Nanobody designs against a glutaredoxin family protein from Aquirhabdus

Target sequence: MTWILYATQGCHLCENATLLLQQLAMARFVDWYHQDIIDLAQEETERLGLFIPVLKIKHEEHHWPFSLVELIQWHQEQHQTAVQIPSEILKSTD

Starting nanobody, numbered sequentially along the chain: EVQLVESGGGLVQAGGSLRLSCAASGSTLSDNLNRWYRQAPGKQRELVASIFFGDRTKYVDSVKGRFTISRDNAENTLYLQMNSLKPEDTAVYYCWDLDRRRGGADYWGQGTQVTVSS

Here is the predicted structure of the unmutated complex.
Amino acid sequence: MTWILYATQGCHLCENATLLLQQLAMARFVDWYHQDIIDLAQEETERLGLFIPVLKIKHEEHHWPFSLVELIQWHQEQHQTAVQIPSEILKSTD
Amino acid sequence: EVQLVESGGGLVQAGGSLRLSCAASGSTLSDNLNRWYRQAPGKQRELVASIFFGDRTKYVDSVKGRFTISRDNAENTLYLQMNSLKPEDTAVYYCWDLDRRRGGADYWGQGTQVTVSS
Repeated sequence: MTWILYATQGCHLCENATLLLQQLAMARFVDWYHQDIIDLAQEETERLGLFIPVLKIKHEEHHWPFSLVELIQWHQEQHQTAVQIPSEILKSTD
Repeated sequence: EVQLVESGGGLVQAGGSLRLSCAASGSTLSDNLNRWYRQAPGKQRELVASIFFGDRTKYVDSVKGRFTISRDNAENTLYLQMNSLKPEDTAVYYCWDLDRRRGGADYWGQGTQVTVSS
């Protein structure tokens, strides 16, 4: 399942969200891509601009703030399993 | 306390130009999402233009190519350059400021009247 991070250039909070997702992607927890909201239709750009960074998982939008722990929990909920955190991620967050 | 003070409105003939200014205090506009809205008599307030972090801009179709939103970081001032004005652009224009880092609180100016005569 591919997650979508809605963001745009110059958004410092979006940089924080990107770092979290990069950690999970390095450990192969998630597959995700960056969607620049400026490239969306007018109504979506203006709506999402109020809340970016916004992480879309299936049908749900999650507004910042969100943490590495929450991302892992959402991955577990998506797969309905308890996932052991890889040592590579734990090492990065320390 | 955030304060937004608009200026530059007035009466202009169709085809003319105006530049609206919005001086901000208590907020650093360059770090924020800023917009211009307008409200014509008897109508709902509508979005006109947005300027995002990193100075990327977006416009509603009715003003594309005629209006330009910008900001001056040194003066902490938001601008709307309005060219080729039409009677349909007659409205009270409001500047708007959102700092996502301050819990999503938004702020409005008091508005400046733009009247375009035919």

All structures and binding outcomes here are computed predictions, and none has been checked by experiment.

Candidate 1. Substituting Leu98 to Thr in the nanobody's CDR3 was predicted to improve binding over the starting design. Leucine had rested against the target's Leu50, whereas threonine made no lasting contact. Binder Leu33 also lost touch with target Gly49, and binder Arg100 with target Phe51, so the contacts do not explain the gain. This candidate became the working design.

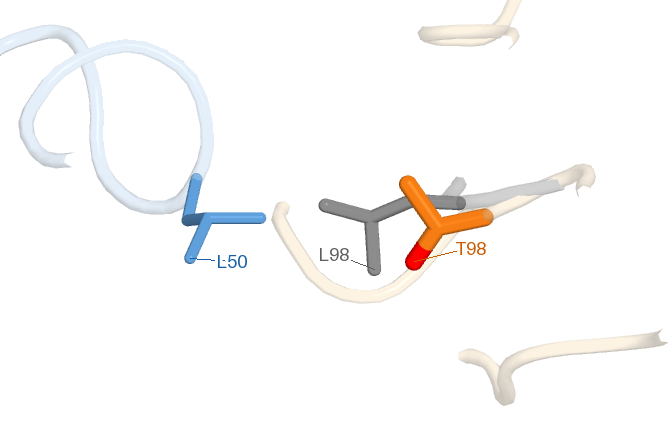
Leu98 to Thr beside target Leu50, with the old side chain in gray, the new one in orange and target residues in blue. In every panel, a dashed line is a polar contact in that particular model; the description keeps to bonds found in a majority of the models.

Candidate 2. Phe52 to Asn, in CDR2, came out far behind the working design in the prediction. The phenyl ring had lain against Ile37, Ile38 and Thr45 on a helical part of the target, and with asparagine the nanobody could not be placed reliably. A small polar amide is probably a poor cover for this largely nonpolar patch.

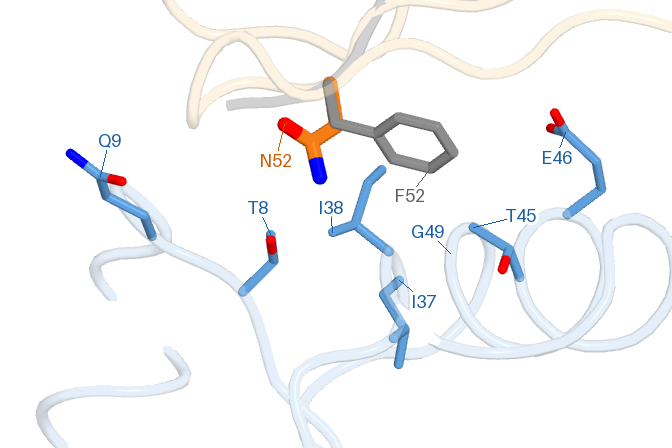
Phe52 to Asn, laid onto the earlier design's pose, with target Ile37, Ile38, Thr45 and their neighbors.

Candidate 3. Changing Ser50 to Tyr in CDR2 was predicted to impair binding severely. Serine had formed a hydrogen bond with the target's Glu46, and the variant gave no dependable model of the complex. Tyrosine also carries a hydroxyl, but at the far end of a large ring, which may not fit where serine did.

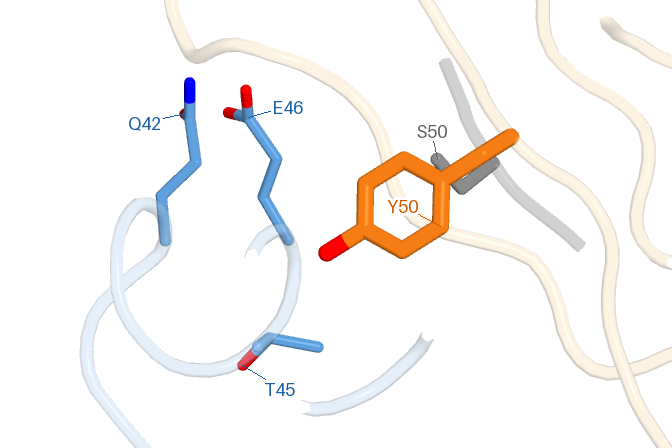
Ser50 to Tyr near target Gln42, Thr45 and Glu46.

Candidate 4. With Phe52 to Tyr, the prediction fell far behind the working design. The ring that had covered target Ile37, Ile38 and Thr45 was retained and only a hydroxyl added, yet the binding arrangement became uncertain. Taken with the asparagine result, this suggests that the patch accepts polar groups poorly, even on an aromatic side chain.

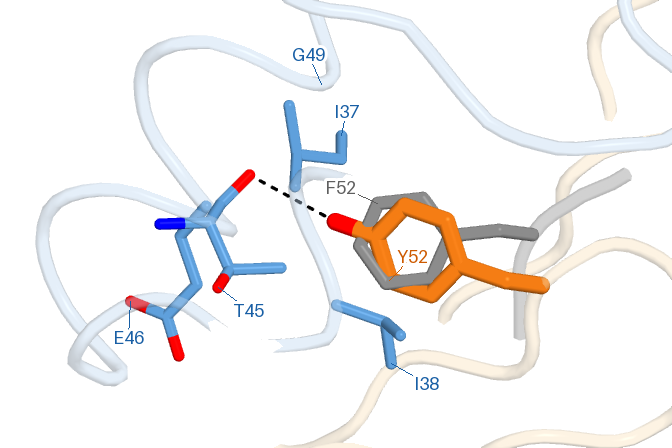
Phe52 to Tyr among target Ile37, Ile38, Thr45, Glu46 and Gly49.

Candidate 5. The CDR2 substitution Thr57 to Ile was predicted to impair binding. Threonine had only grazed the target's Ile38, and the isoleucine variant had no well-defined placement. So marginal a contact does not account for the result, though the threonine hydroxyl may help the nanobody hold its own local shape.

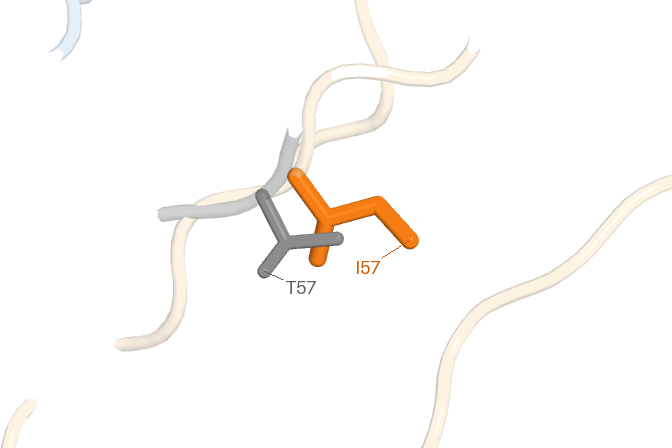
Thr57 to Ile, with no target residue near enough to be drawn.

Candidate 6. Lys58 to Arg, in CDR2, left predicted binding about the same. Both side chains formed hydrogen bonds to the backbone of target Ile38 and Leu40 and lay along Ile38, Gln42 and Thr45. Arginine added a hydrogen bond to Thr45, while binder Leu33 gained contact with target Gly49 and Leu50, and binder Arg101 with target Leu13. These additions brought no clear benefit. Either long, positive side chain appeared to suit the site, and the working design kept lysine.

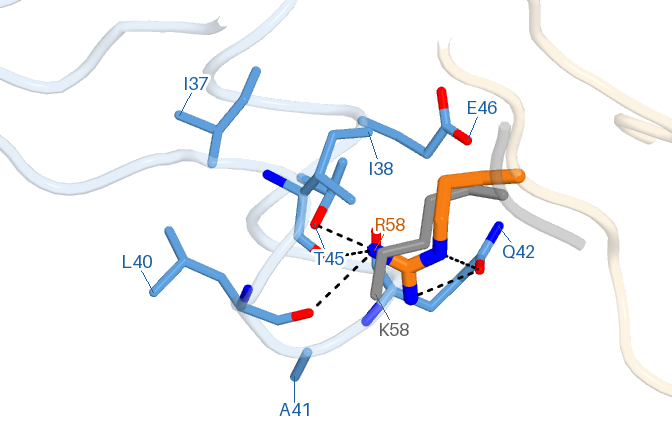
Lys58 to Arg alongside target Ile38, Leu40, Gln42, Thr45 and nearby residues.

Candidate 7. Replacing Phe53 in CDR2, as Phe53 to Gly, put the candidate far behind in the prediction. The ring had sat against Thr8, Gly10, Cys11 and Ile52 in the target's loops, and without it no trustworthy complex emerged. Glycine offers no side chain to cover that surface and may also have loosened the binder's loop.

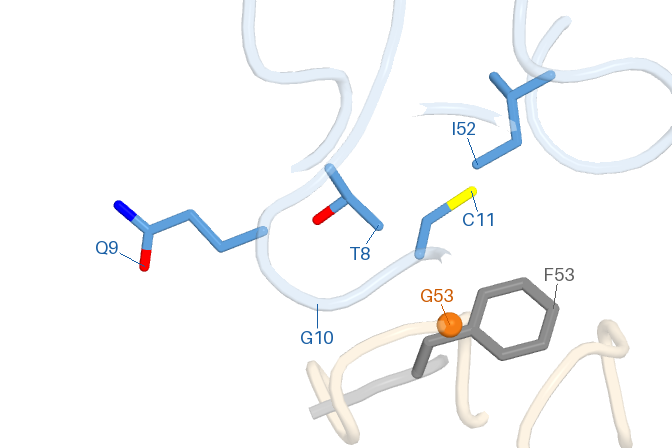
Phe53 to Gly opposite target Thr8, Gln9, Gly10, Cys11 and Ile52.

Candidate 8. Gly104 to Tyr, in CDR3, came out ahead in the prediction. Neither residue kept a steady contact with the target, so the effect was probably indirect, perhaps through a less flexible CDR3. Binder Leu33 now met target Leu50, binder Arg100 regained target Phe51, and binder Arg56 formed a hydrogen bond with target Thr8, although binder Phe53 lost touch with target Gly10. Tyr104 joined Thr98 in the working design.

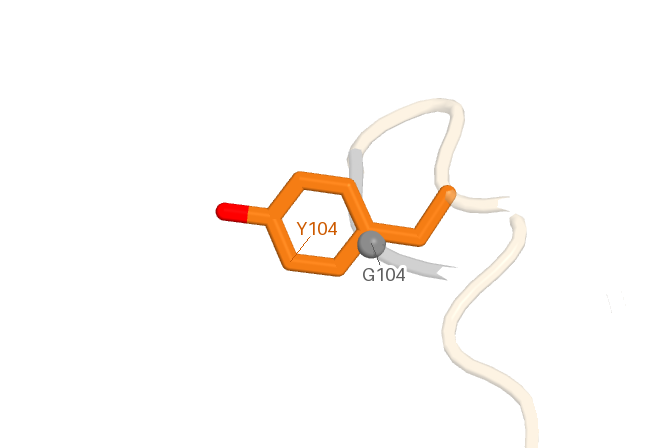
Gly104 to Tyr, too far from the target for any of its residues to be drawn.

Candidate 9. A large impairment of binding was predicted for Arg101 to Leu in CDR3. Arginine had stretched across the target's Leu13, Phe51 and Ile52 and donated a hydrogen bond to the Ile52 backbone, while leucine held none of these contacts. Binder Trp96 also lost target Leu50 and binder Arg100 lost target Phe51, against the gain of a hydrogen bond from binder Lys58 to target Thr45. Despite its nonpolar surroundings, the position seems to need arginine's reach and polar tip.

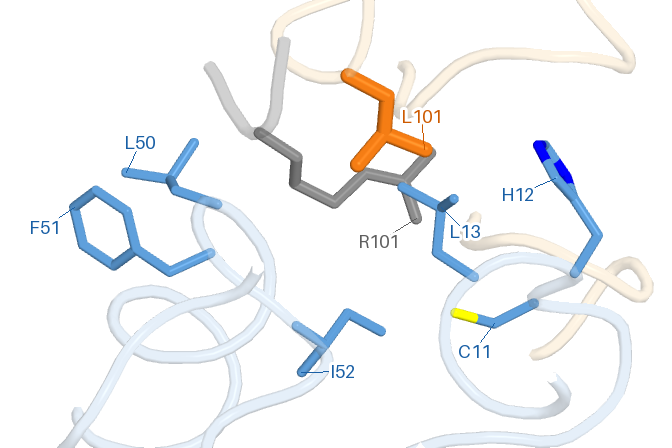
Arg101 to Leu with target Leu13, Phe51, Ile52 and their neighbors.

Candidate 10. Ser50 to Arg came out far behind in the prediction. In place of serine's hydrogen bond to target Glu46, arginine could in principle have made a salt bridge, but the nanobody found no convincing position. As with tyrosine, bulk is a likely cause. Binder Arg35 also already paired with that glutamate, so another positive charge may have been unwelcome.

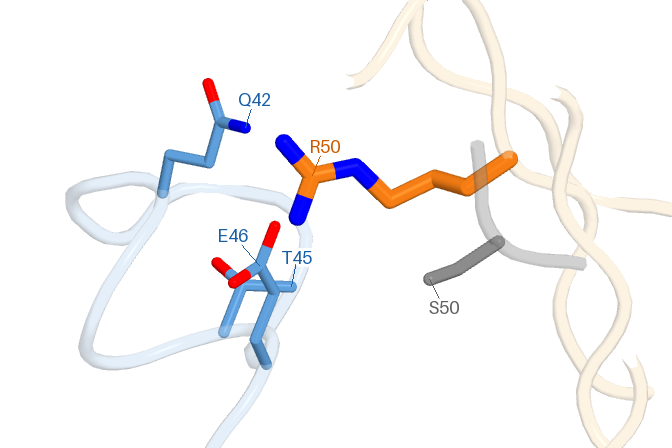
Ser50 to Arg facing target Gln42, Thr45 and Glu46.

Candidate 11. Thr98 to Ser was predicted to impair binding greatly. Threonine had only brushed the target's Leu50, yet removing its methyl group left the complex poorly defined. That faint contact hardly explains the loss. Since threonine had also outperformed leucine, its compact shape, branched next to the backbone, may help to set the conformation of CDR3.

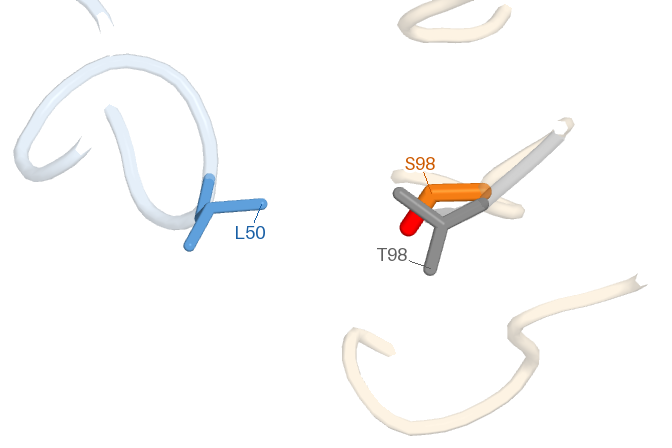
Thr98 to Ser, superimposed on the earlier design's pose, next to target Leu50.

Candidate 12. Tyr59 to Gly, at the end of CDR2, came out about level in the prediction. The position had only a glancing contact with target Gln42 both before and after, and binder Lys58 picked up a hydrogen bond to target Thr45. The ring apparently contributed little to the interface. The substitution was not carried forward.

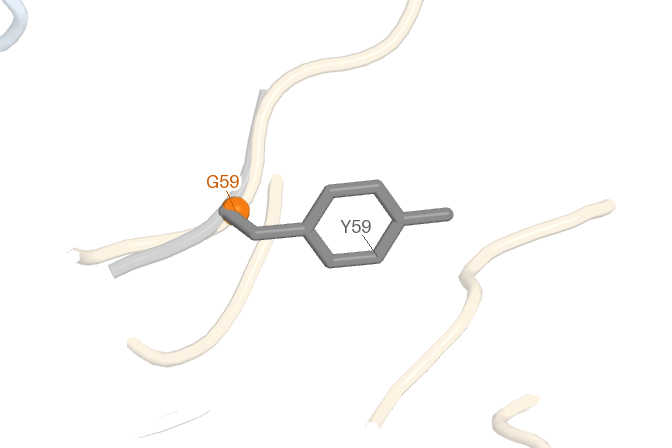
Tyr59 to Gly, with no target residue within drawing range.

Candidate 13. The substitution Arg56 to Gln, in CDR2, was predicted to improve binding. Glutamine gave up arginine's salt bridge with target Asp36, kept the hydrogen bond to Thr8 and the contact with Ile38, and added a hydrogen bond to the backbone of Gln9. Binder Gly54 also formed a main-chain hydrogen bond with the target's Gln9 backbone, and binder Lys58 gained contact with target Ile38. The shorter, neutral amide may have let CDR2 settle closer to this target loop, outweighing the lost charge pair. The working design now carried Gln56, Thr98 and Tyr104.

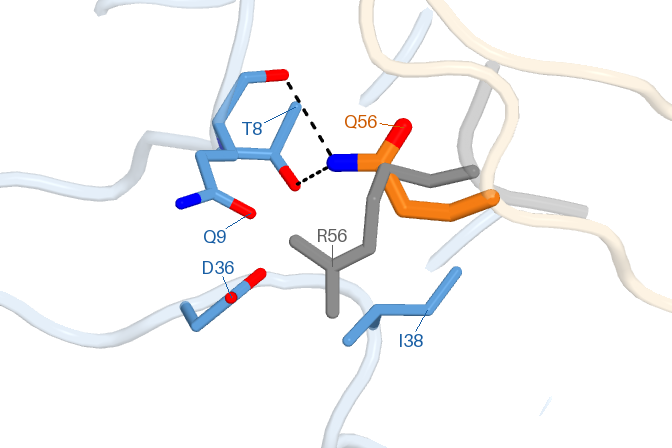
Arg56 to Gln among target Thr8, Gln9, Asp36 and Ile38.

Candidate 14. In CDR3, Arg100 to Tyr left the candidate far behind in the prediction. Arginine had lain over the target's Leu50 and Phe51, and with tyrosine the model no longer settled on a clear binding mode. An aromatic ring might seem a natural partner for these residues, but arginine's flexible chain may follow the surface better while leaving its charge in water.

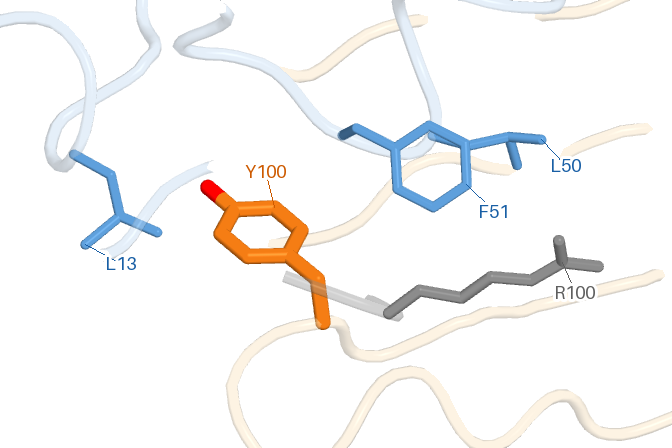
Arg100 to Tyr, overlaid on the earlier design's pose, with target Leu13, Leu50 and Phe51.

Candidate 15. Thr98 to Leu, a return to the starting residue, was predicted to impair binding sharply. Leucine restored firm contact with target Leu50, which threonine only skimmed. Binder Leu33, Arg35 and Lys58 also gained interactions with target Gly49, Glu46 and Thr45, respectively. However, binder Arg100 lost target Leu50, and binder Arg101 lost target Leu13 and Phe51. In this background the larger side chain may have displaced the CDR3 arginines, again suggesting that threonine's value lay in shaping the loop.

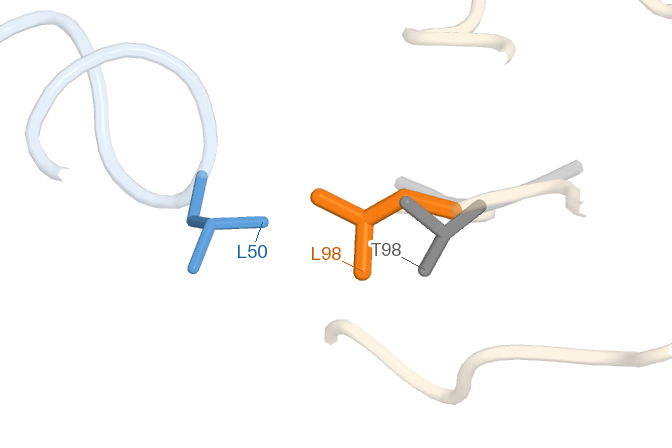
Thr98 to Leu beside target Leu50.

Candidate 16. Phe53 to Pro fell far behind in the prediction. Phenylalanine had covered target Gly10, Cys11 and Ile52, whereas proline reached only Cys11. Binder Gly54 and Gln56 lost their hydrogen bonds to the target's Gln9 backbone, and binder Arg101 lost target Phe51. New contacts from binder Asp31 to target His12 and binder Tyr104 to target Phe51 did not compensate. Like glycine, proline probably left too much surface uncovered, and it may have distorted CDR2 as well.

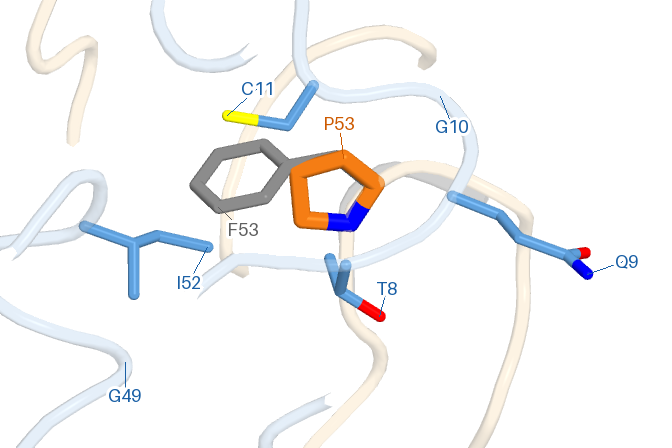
Phe53 to Pro with target Gly10, Cys11, Ile52 and surrounding residues.

Candidate 17. Ser50 to Tyr, tried on the working design that now included Gln56 and Tyr104, was again predicted to impair binding severely. The serine that hydrogen-bonded to target Glu46 was gone, and the nanobody's placement was once more unreliable. The intervening substitutions had apparently made no room for a large side chain here.

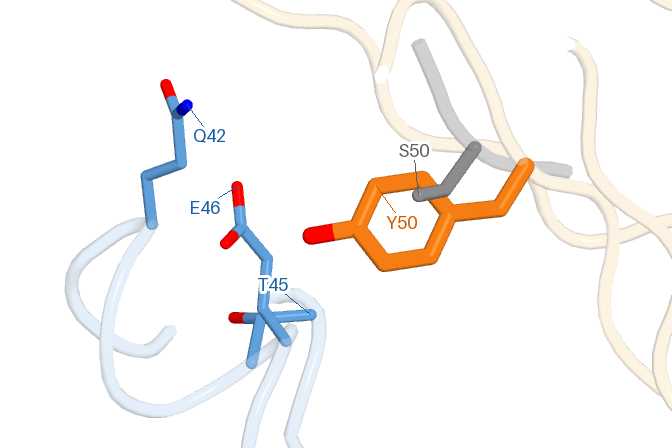
Ser50 to Tyr in the later background, near target Gln42, Thr45 and Glu46.

Candidate 18. Tyr59 to Phe made no appreciable difference to predicted binding. Both rings only just reached the target's Gln42, and the other contacts were unchanged. Together with the glycine result, this suggested that neither the hydroxyl nor the ring mattered much to the interface. Tyrosine stayed in the working design.

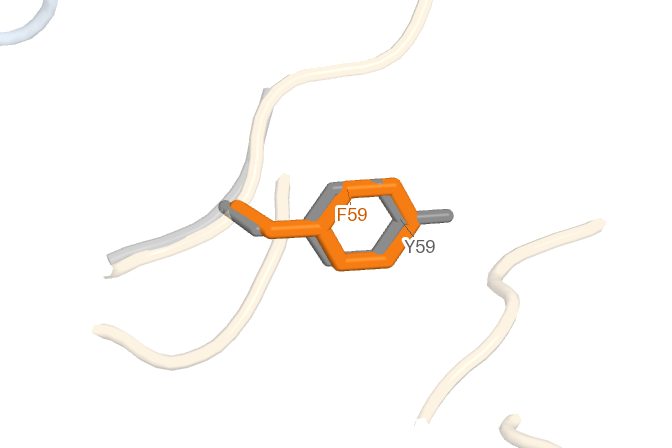
Tyr59 to Phe, with no target residue close enough to appear.

Candidate 19. Arg102 to Glu, in CDR3, came out behind in the prediction. Arginine had made slight contact with target Leu13, and glutamate had no persistent partner. Binder Arg100 gained a hydrogen bond to the backbone of target Ile52, but binder Arg101 no longer lay against target Phe51 and Ile52. The reversed charge may have drawn the neighboring arginines into a less favorable arrangement.

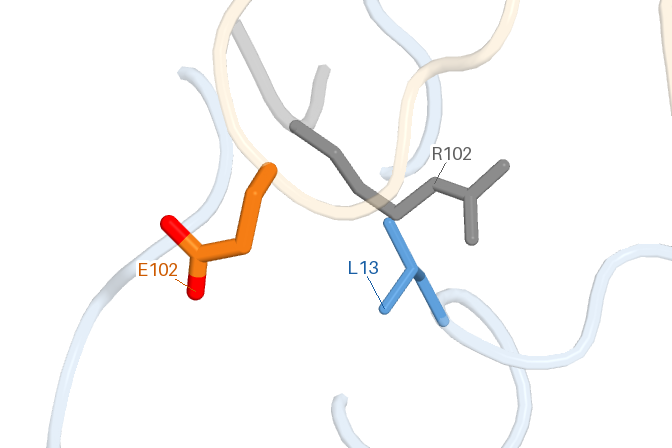
Arg102 to Glu near target Leu13.

The best design overall was candidate 13, which combined Leu98 to Thr, Gly104 to Tyr and Arg56 to Gln. It came out far ahead of the starting nanobody in the prediction, although confidence in its modelled interface was only moderate.

Final sequence: EVQLVESGGGLVQAGGSLRLSCAASGSTLSDNLNRWYRQAPGKQRELVASIFFGDQTKYVDSVKGRFTISRDNAENTLYLQMNSLKPEDTAVYYCWDTDRRRGYADYWGQGTQVTVSS

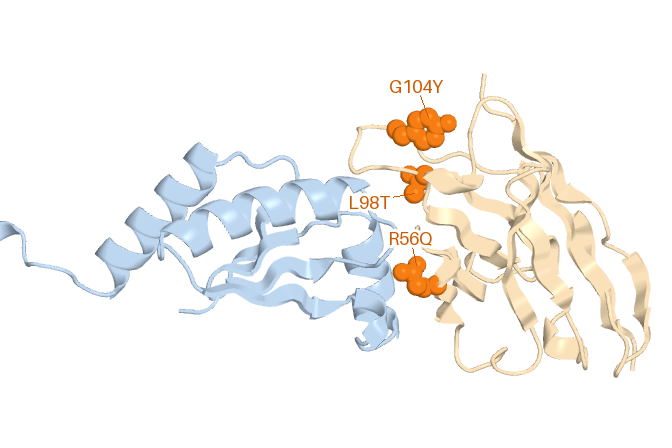
The whole final complex, with the target in pale blue, the binder in pale orange and the side chains that differ from the start as orange spheres.

For this target, the predictions favored phenylalanine at binder positions 52 and 53, the first over target Ile37, Ile38, Thr45 and Gly49, and the second over target Gly10, Cys11 and Ile52. Around these rings, they favored hydrogen bonds to the target's backbone: from binder Gln56 and Gly54 to Gln9, and from lysine or arginine at binder position 58 to Ile38 and Leu40. Target Glu46 was held by a small hydroxyl side chain, binder Ser50, together with a salt bridge from binder Arg35 and contact from binder Leu47.

On the CDR3 side, the predictions favored long, flexible arginines at binder positions 100 and 101, spanning target Leu13, Leu50, Phe51 and Ile52. Binder Leu33 and Trp96 also covered target Leu50, though like Arg35 and Leu47 they were never varied. Threonine at binder position 98 and tyrosine at 104 were preferred despite little direct contact, possibly for their effect on loop shape, while position 59 tolerated both replacements tried.

In the binder, the predictions argued against polar groups at position 52, loss of the aromatic ring at 53, bulk at 50, and exchanging Arg100 for tyrosine or Arg101 for leucine. Leucine or serine at 98, isoleucine at 57 and a negative charge at 102 were also disfavored.